# Nanobody edits at the surface of a DUF4440 domain-containing protein

The target, a DUF4440 domain-containing protein from Bacteroidota (possibly one domain of it): MKNTAILICAFLALSCTQKKFDTKAEGEKIMQISREWSQVASTGDVEKTVDYWAEDAILLSAGQEPLQGKDAIKNMVEESFKIPGFRISWQPQNVVVSESGDMAYIIEDSQISFPDSSGQIQTENNKAVSIWRKQKNGEWKNVIDISTPGPNQNK

The starting nanobody: DVQLVESGGGLVQPGGSLRLSCAASGRTSNTYFMGWFRQAPGKEREFVVAIINWFPIRDAVSLEGRFTISRDNAKNTVYLQINSLRPEDTAVYYCASSSDLSVLKRGDRGDVDYWGQGTLVTVSS

Here is the predicted structure of the unmutated complex.
């Protein structure tokens, strides 16, 4: 009789041992990768900036045809960095990582900036969502980016 | 060096929608922005919306987000989607391109490098 009760408790303990992946720690890693990416973009280094996207990444914007694949994205980055005084920056705000630890999304505030005729910097504020996938080699890459005009808020 | 050809204008009912197109040809490497201006009868030409490479610049506040710009780089074509059309949207719509980003904020038509011939949008009851 007592051995039967022990076996029941052991069986219940086994069914409760399914461990969740530590999504909070992994989320902070991806948030830091996104922050570093924004710094790399600010240097104007096209190759390093583009390296954060996966080979099959897709960029979406309201009303725009999708940019599909790293080559199309690289061309967009190259042309953007040639524009005098043009800058882009972003700040990740919120991250969610899948329970299996292989997918994540980040909600970001982003800005493009350009000088007006008086040299004063004008800024266009956007909201963005980036979707990330852990690659077979363990690296996190951005696989989908979507951007939409946002309200002028934040500092 | 750059030629801009608008199309898609016409007569529409209030509340309707219309999509304008602007095809660019020639030496487009000297232009950083493409955009739309409009001129209603008896009024000055006014900024509507623009796009810098991939990045839309918001429309004028008075338009309340009813105007959406997009770009097809493979076709060197910019589109203007106009929704919830109102009689006061009746105007000639002009495509513009420029290497000078300051024209986006001033509305000074003299500083725009290239203009299209315009396409008429008429909104009637």
């Amino acid at each position: 009789m007592k051995n039967t009760a022990i076996l029941i408790c052991a069986f219940l303990a086994l069914s409760c041992t399914q461990k969740k992946f530590d999504t909070k720690a992994e989320g902070e890693k991806i948030m830091q990768i996104s922050r570093e990416w924004s710094q790399v973009a600010s240097t104007g280094d096209v190759e390093k900036t583009v390296d954060y996207w996966a080979e099959d990444a897709i960029l979406l914007s309201a009303g725009q045809e999708p940019l599909q694949g790293k080559d199309a994205i690289k061309n967009m980055v190259e042309e953007s960095f040639k524009i005098p005084g043009f800058r882009i920056s972003w700040q990740p705000q919120n991250v969610v990582v899948s329970e299996s630890g292989d997918m994540a999304y980040i909600i970001e505030d982003s800005q493009i900036s350009f000088p007006d005729s008086s040299g004063q910097i004008q800024t266009e504020n956007n909201k963005a969502v980036s979707i990330w996938r852990k690659q077979k080699n363990g690296e996190w890459k951005n696989v989908i980016d979507i951007s939409t005009p946002g309200p002028n808020q934040n500092k | 060096d750059v030629q801009l050809v608008e199309s898609g204008g016409g007569l529409v009912q209030p509340g309707g929608s219309l999509r304008l197109s602007c095809a660019a040809s020639g030496r487009t490497s000297n232009t950083y922005f493409m955009g739309w201006f409009r001129q209603a009868p008896g009024k000055e030409r006014e900024f509507v919306v623009a796009i810098i490479n991939w990045f839309p610049i918001r429309d004028a506040v008075s338009l309340e987000g009813r105007f959406t710009i997009s770009r097809d780089n493979a076709k060197n074509t910019v589109y203007l989607q106009i929704n919830s059309l109102r009689p006061e949207d009746t105007a000639v719509y002009y495509c513009a391109s420029s290497s000078d980003l300051s024209v986006l904020k001033r509305g000074d038509r003299g500083d725009v490098d290239y203009w299209g011939q315009g396409t008429l949008v008429t909104v009637s009851s």

The site combined a target helix (M76, E79, S80), strands (including L59, L60, I88, I112, F114 and E124) and loops (including S61 to E65, I83, P84 and F86). The nanobody met it with all three CDRs and some framework. Residues are numbered sequentially along each chain, not by an antibody scheme.

All structures and binding effects described here were computed, and none was measured. Each round edited the best design so far, called the reference, and was compared with it.

## 1. F55->L

Binder F55, in CDR2, lay against the hydrophobic target residues M76, F86, I88 and I112. With leucine there, the design was a far poorer predicted binder, and the edit was dropped. The variant could not be placed on the target with confidence. Leucine is nonpolar but lacks the ring's reach and flat face, which this patch may have needed.

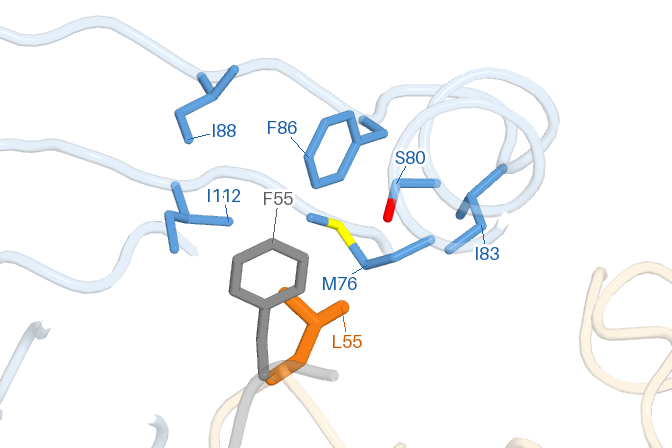
F55->L near target M76, F86, I88 and I112, with the old side chain gray, the new one orange and target residues blue. Each close-up shows one of several predicted models, with close polar atoms joined by dashes; the discussion ignores those that don't recur across predictions.

## 2. W54->N

The CDR2 residue W54 rested on target L59, L60, S61, Q64, L67 and M76, while its backbone hydrogen-bonded to Q64. Asparagine came out far behind in the prediction, so W54 stayed. No reliable binding arrangement emerged. A small polar amide probably could not replace the broad surface that the indole offered to the target's leucines and methionine.

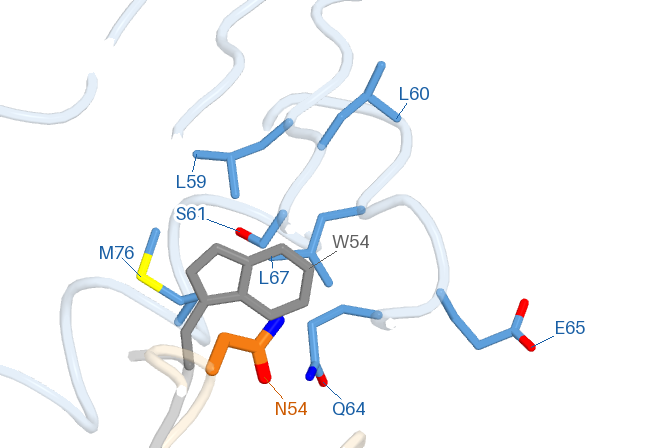
W54->N beside target L59, L60, S61, Q64, L67 and M76.

## 3. Y32->W

In CDR1, binder Y32 touched target I83 and P84. The edit to tryptophan was expected to help, and this design became the reference. W32 kept those contacts, reached target K82 and formed a hydrogen bond with E79. The larger ring may have covered more of this edge of the site, with its NH available to the glutamate.

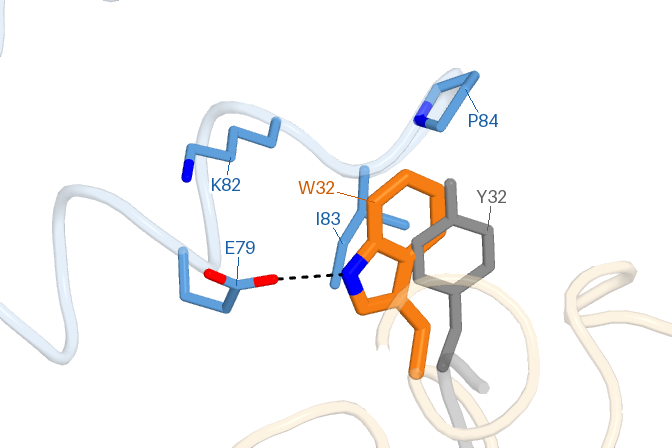
Y32->W with target E79, K82, I83 and P84.

## 4. I52->L

Binder I52 sat in CDR2 against two target aromatics, F86 and F114. Its isomer leucine scored below the reference in the prediction and was not kept. L52 still touched both rings and added target I83, so lost contacts did not explain the result. Isoleucine's branch next to the backbone may have suited the local shape better.

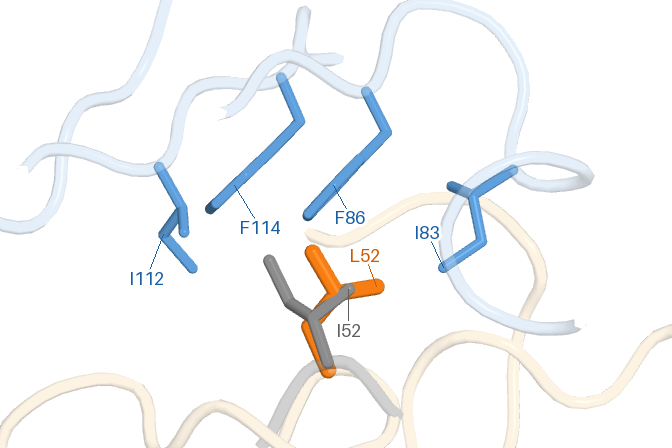
I52->L among target I83, F86, I112 and F114.

## 5. N53->D

N53, in the binder's CDR2, hydrogen-bonded to target S80 and to the backbone of M76. Aspartate was expected to hurt, and the reference stood. D53 held the bond to S80 but lost the one to M76. Asparagine can donate a hydrogen bond to a backbone carbonyl, whereas charged aspartate cannot, which likely mattered. A negative charge near target E79 may have added to the cost.

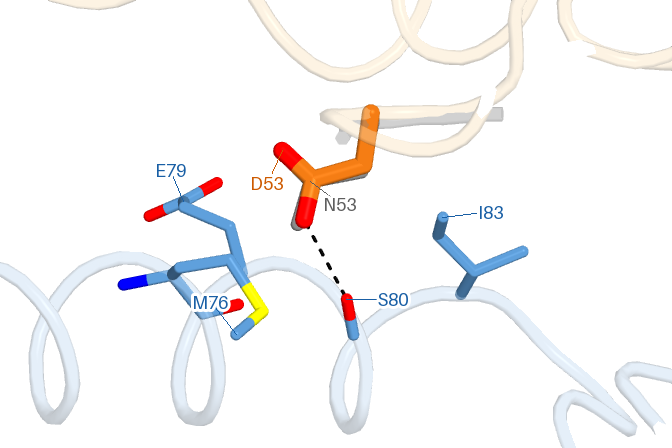
N53->D alongside target M76, E79, S80 and I83.

## 6. P56->M

The binder's P56, also in CDR2, only grazed target S61 and Q64. Methionine made a much poorer predicted binder and was discarded. M56 reached target F114, while binder I57 lost its own contact with that ring. Proline restricts the backbone, so it may have served mainly to hold its neighbors in position.

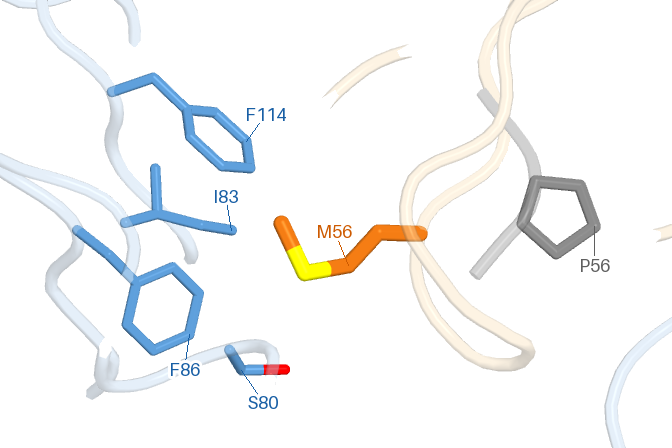
P56->M, with the old binder overlaid on the new pose and target S80, I83, F86 and F114 drawn.

## 7. L101->I

From CDR3, binder L101 leaned on target F114. Isoleucine came out about level in the prediction, and the reference kept leucine. I101 retained F114 and also touched target I83. Either branched hydrocarbon seemed adequate here, and the added contact brought no evident gain.

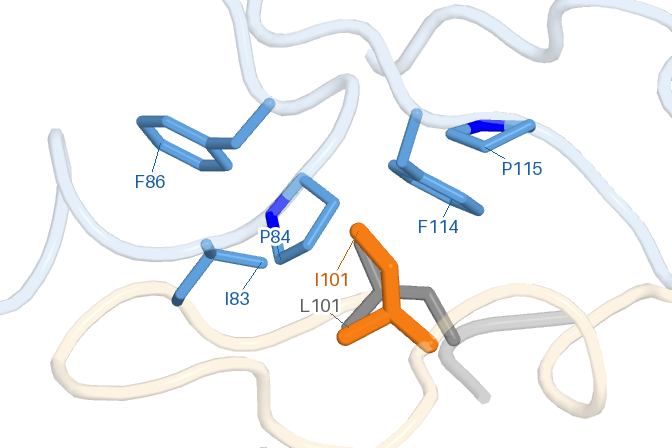
L101->I near target I83, F86 and F114.

## 8. I57->S

In the reference, CDR2 residue I57 contacted I112, F114 and E124 on the target's strands. With serine, the design scored far below the reference in the prediction and was set aside. Its position on the target was uncertain. A short hydroxyl side chain probably left the hydrophobic surface of I112 and F114 without a suitable partner.

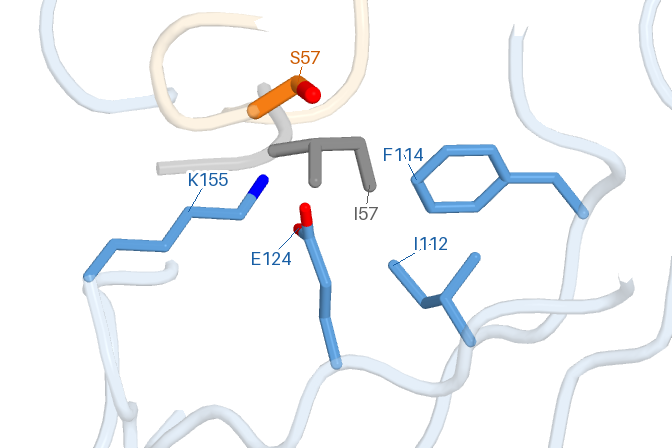
I57->S facing target I112, F114 and E124.

## 9. I52->W

Binder I52, which touched target F86 and F114, was changed to tryptophan. The variant came out behind in the prediction, leaving isoleucine in place. W52 kept both contacts and added target S80, I83 and I112. Elsewhere, binder W54 gained a hydrogen bond to the target's E65 backbone, and binder S102 met target Q122. However, W54 lost target M76, and binder F55 lost target F86 and I88. The bulky ring apparently unseated its neighbors. Together with the leucine result, this suggested that shape mattered more than contact area at position 52.

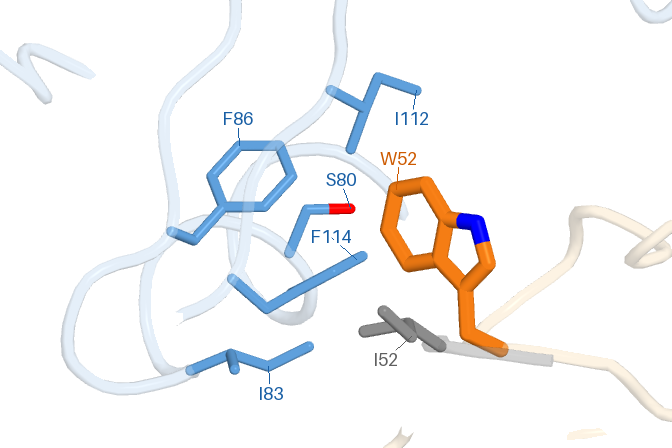
I52->W amid target S80, I83, F86, I112 and F114.

## 10. K105->Y

K105 of the binder's CDR3 lay against target F114 in the reference. Tyrosine gave a poorer predicted binder and was not carried forward. Y105 touched target S118 and G119 instead, and the whole binder shifted. Binder F55, P56 and I57 gained contacts with target F114, Q64 and D116, respectively, but binder W32 lost target I83, and binder I52 lost F86 and F114. Giving up that hydrophobic packing may have outweighed the gains.

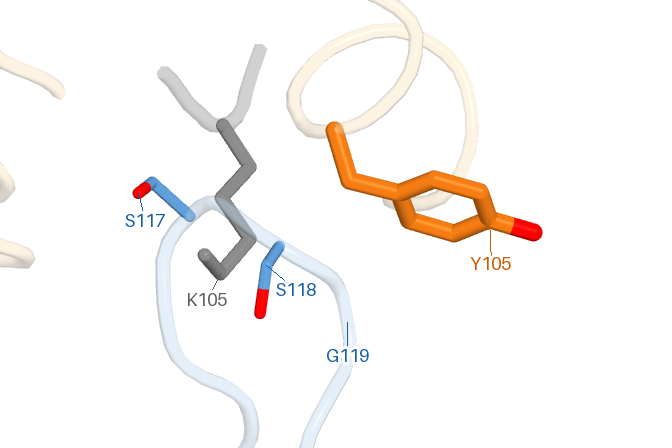
K105->Y, with the old binder overlaid on the new pose and target S117, S118 and G119 drawn.

## 11. I57->K

Lysine was placed at binder position 57, where isoleucine met target I112, F114 and E124. The edit was expected to hurt badly, and I57 remained. The prediction gave no dependable pose. Although lysine could in principle pair with E124, its failure alongside that of serine suggested a need for compact hydrophobic bulk.

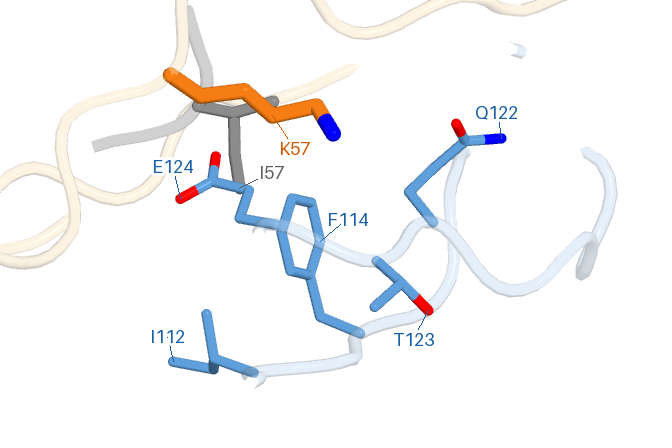
I57->K near target I112, F114, Q122 and E124.

## 12. R58->N

In the reference, R58 of CDR2 touched target P149 and hydrogen-bonded to the backbone of G150. Asparagine came out ahead in the prediction, and the new reference carried both W32 and N58. N58 kept the P149 contact without the hydrogen bond, and binder I52 lost target F86. These contacts did not account for the gain, though a shorter, neutral side chain may have been easier to accommodate.

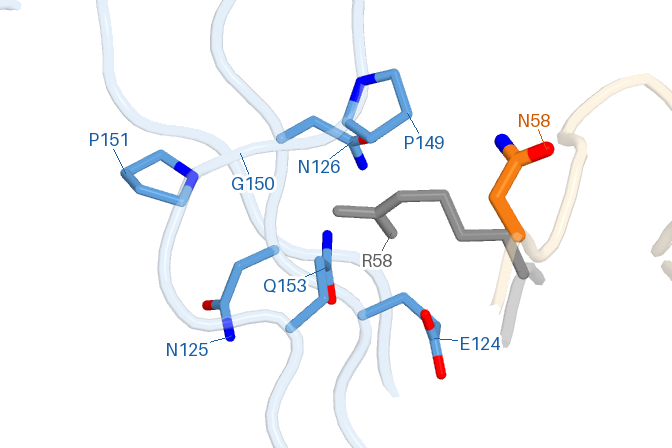
R58->N beside target E124, P149, G150 and P151.

## 13. N53->L

Binder N53, with its hydrogen bonds to target S80 and the M76 backbone, was replaced by leucine. The result was a poorer predicted binder, so asparagine was retained. L53 made neither bond and instead rested on target E79, S80 and I83. Binder S70 gained target G63, but binder W54 lost M76 and its backbone bond to Q64, and binder F55 lost F86. Like aspartate, leucine could not donate to the M76 backbone, a link that may have helped seat CDR2.

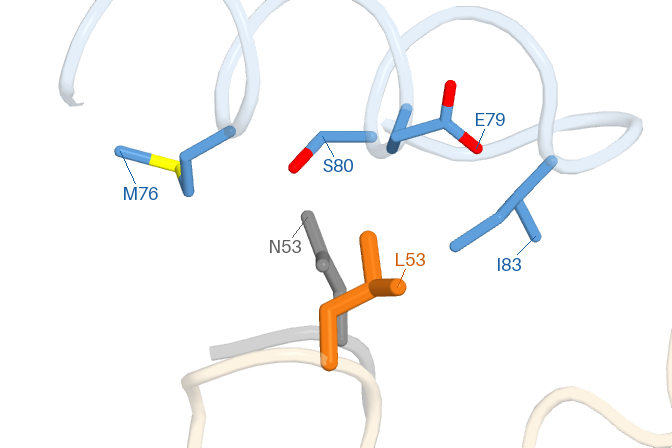
N53->L against target M76, E79, S80 and I83.

## 14. F55->V

Valine replaced binder F55, whose ring spanned target M76, F86, I88 and I112. Predicted binding fell far below that of the reference, and the edit was rejected. V55 reached only I112. As with leucine, a smaller aliphatic side chain seemed unable to fill the space between these hydrophobic residues.

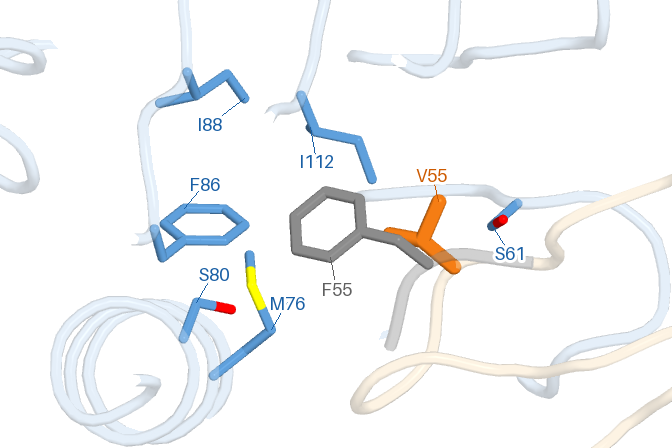
F55->V within reach of target M76, F86, I88 and I112.

## 15. W54->E

Binder W54, which covered target L59, L60, S61, Q64, L67 and M76, became glutamate. This design came out well behind in the prediction, by a large margin, and the reference was unchanged. E54 touched only M76, and the backbone bond to Q64 disappeared, although binder W32 picked up target K82. Glutamate and asparagine both removed the large ring and put a polar group on a leucine-rich surface, the likely cause of both losses.

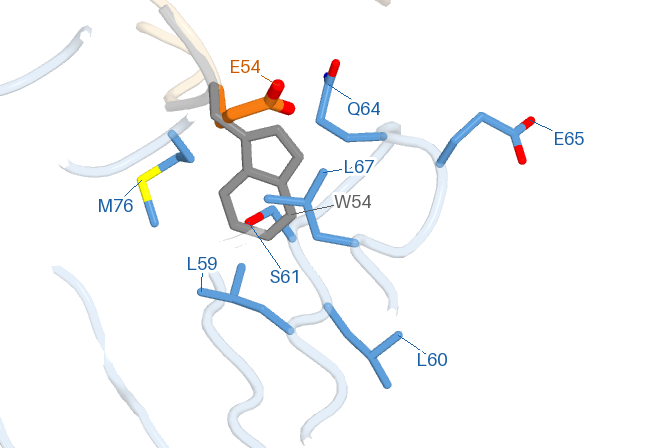
W54->E by target L59, L60, Q64, L67 and M76.

## 16. W32->Y

Binder W32, which by now touched only target I83 and P84, was returned to tyrosine. The variant scored about the same as the reference in the prediction, and W32 stayed. Y32 made the same contacts. With N58 present, W32 showed no hydrogen bond to target E79, so the advantage seen in round 3 may have depended on context or been less firm than it looked.

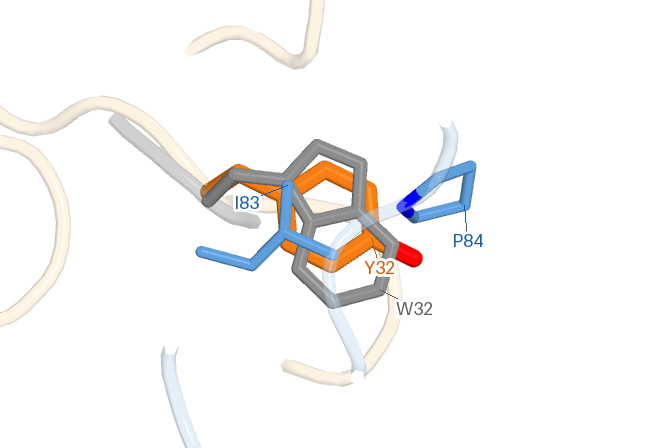
W32->Y next to target I83 and P84.

## The final design and what the target wants

The best design overall carried Y32->W and R58->N: DVQLVESGGGLVQPGGSLRLSCAASGRTSNTWFMGWFRQAPGKEREFVVAIINWFPINDAVSLEGRFTISRDNAKNTVYLQINSLRPEDTAVYYCASSSDLSVLKRGDRGDVDYWGQGTLVTVSS

It was a better predicted binder than the starting nanobody, with moderate confidence in the modelled interface.

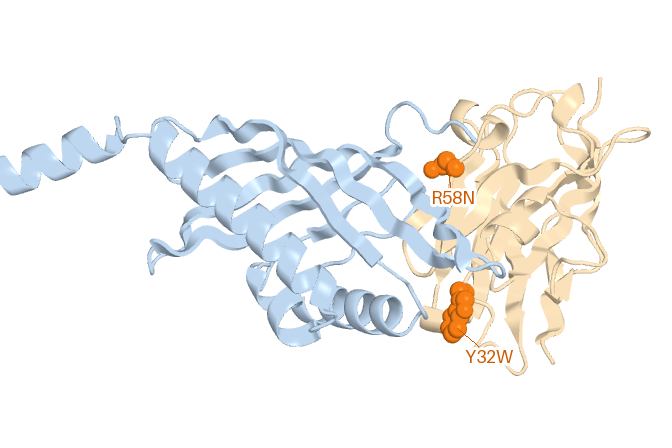
The whole final complex, with the target pale blue, the binder pale orange and the side chains that differ from the start as orange spheres.

The predictions favored an interface carried by the binder's CDR2. They called for large aromatics at its center, with W54 over target L59, L60, L67 and M76, and F55 against M76, F86, I88 and I112. They also favored hydrophobic I57 on target F114, and proline at binder position 56 despite its sparse contacts. Beside these, I52 appeared to supply the preferred shape, and N53 a neutral hydrogen-bond donor for the target helix.

The edges allowed more freedom. Tryptophan or tyrosine at binder position 32 suited target I83 and P84, and leucine or isoleucine at 101 suited target F114. Asparagine was preferred to arginine at 58. Lysine was preferred to tyrosine at 105, and it formed a salt bridge with target E124 in the final model.

The predictions weighed most heavily against shrinking F55, putting polar or charged residues at 54 or 57, and replacing P56 with methionine. They also disfavored losing the amide at 53 and adding bulk at 52, where new contacts came at the expense of those made by W54 and F55.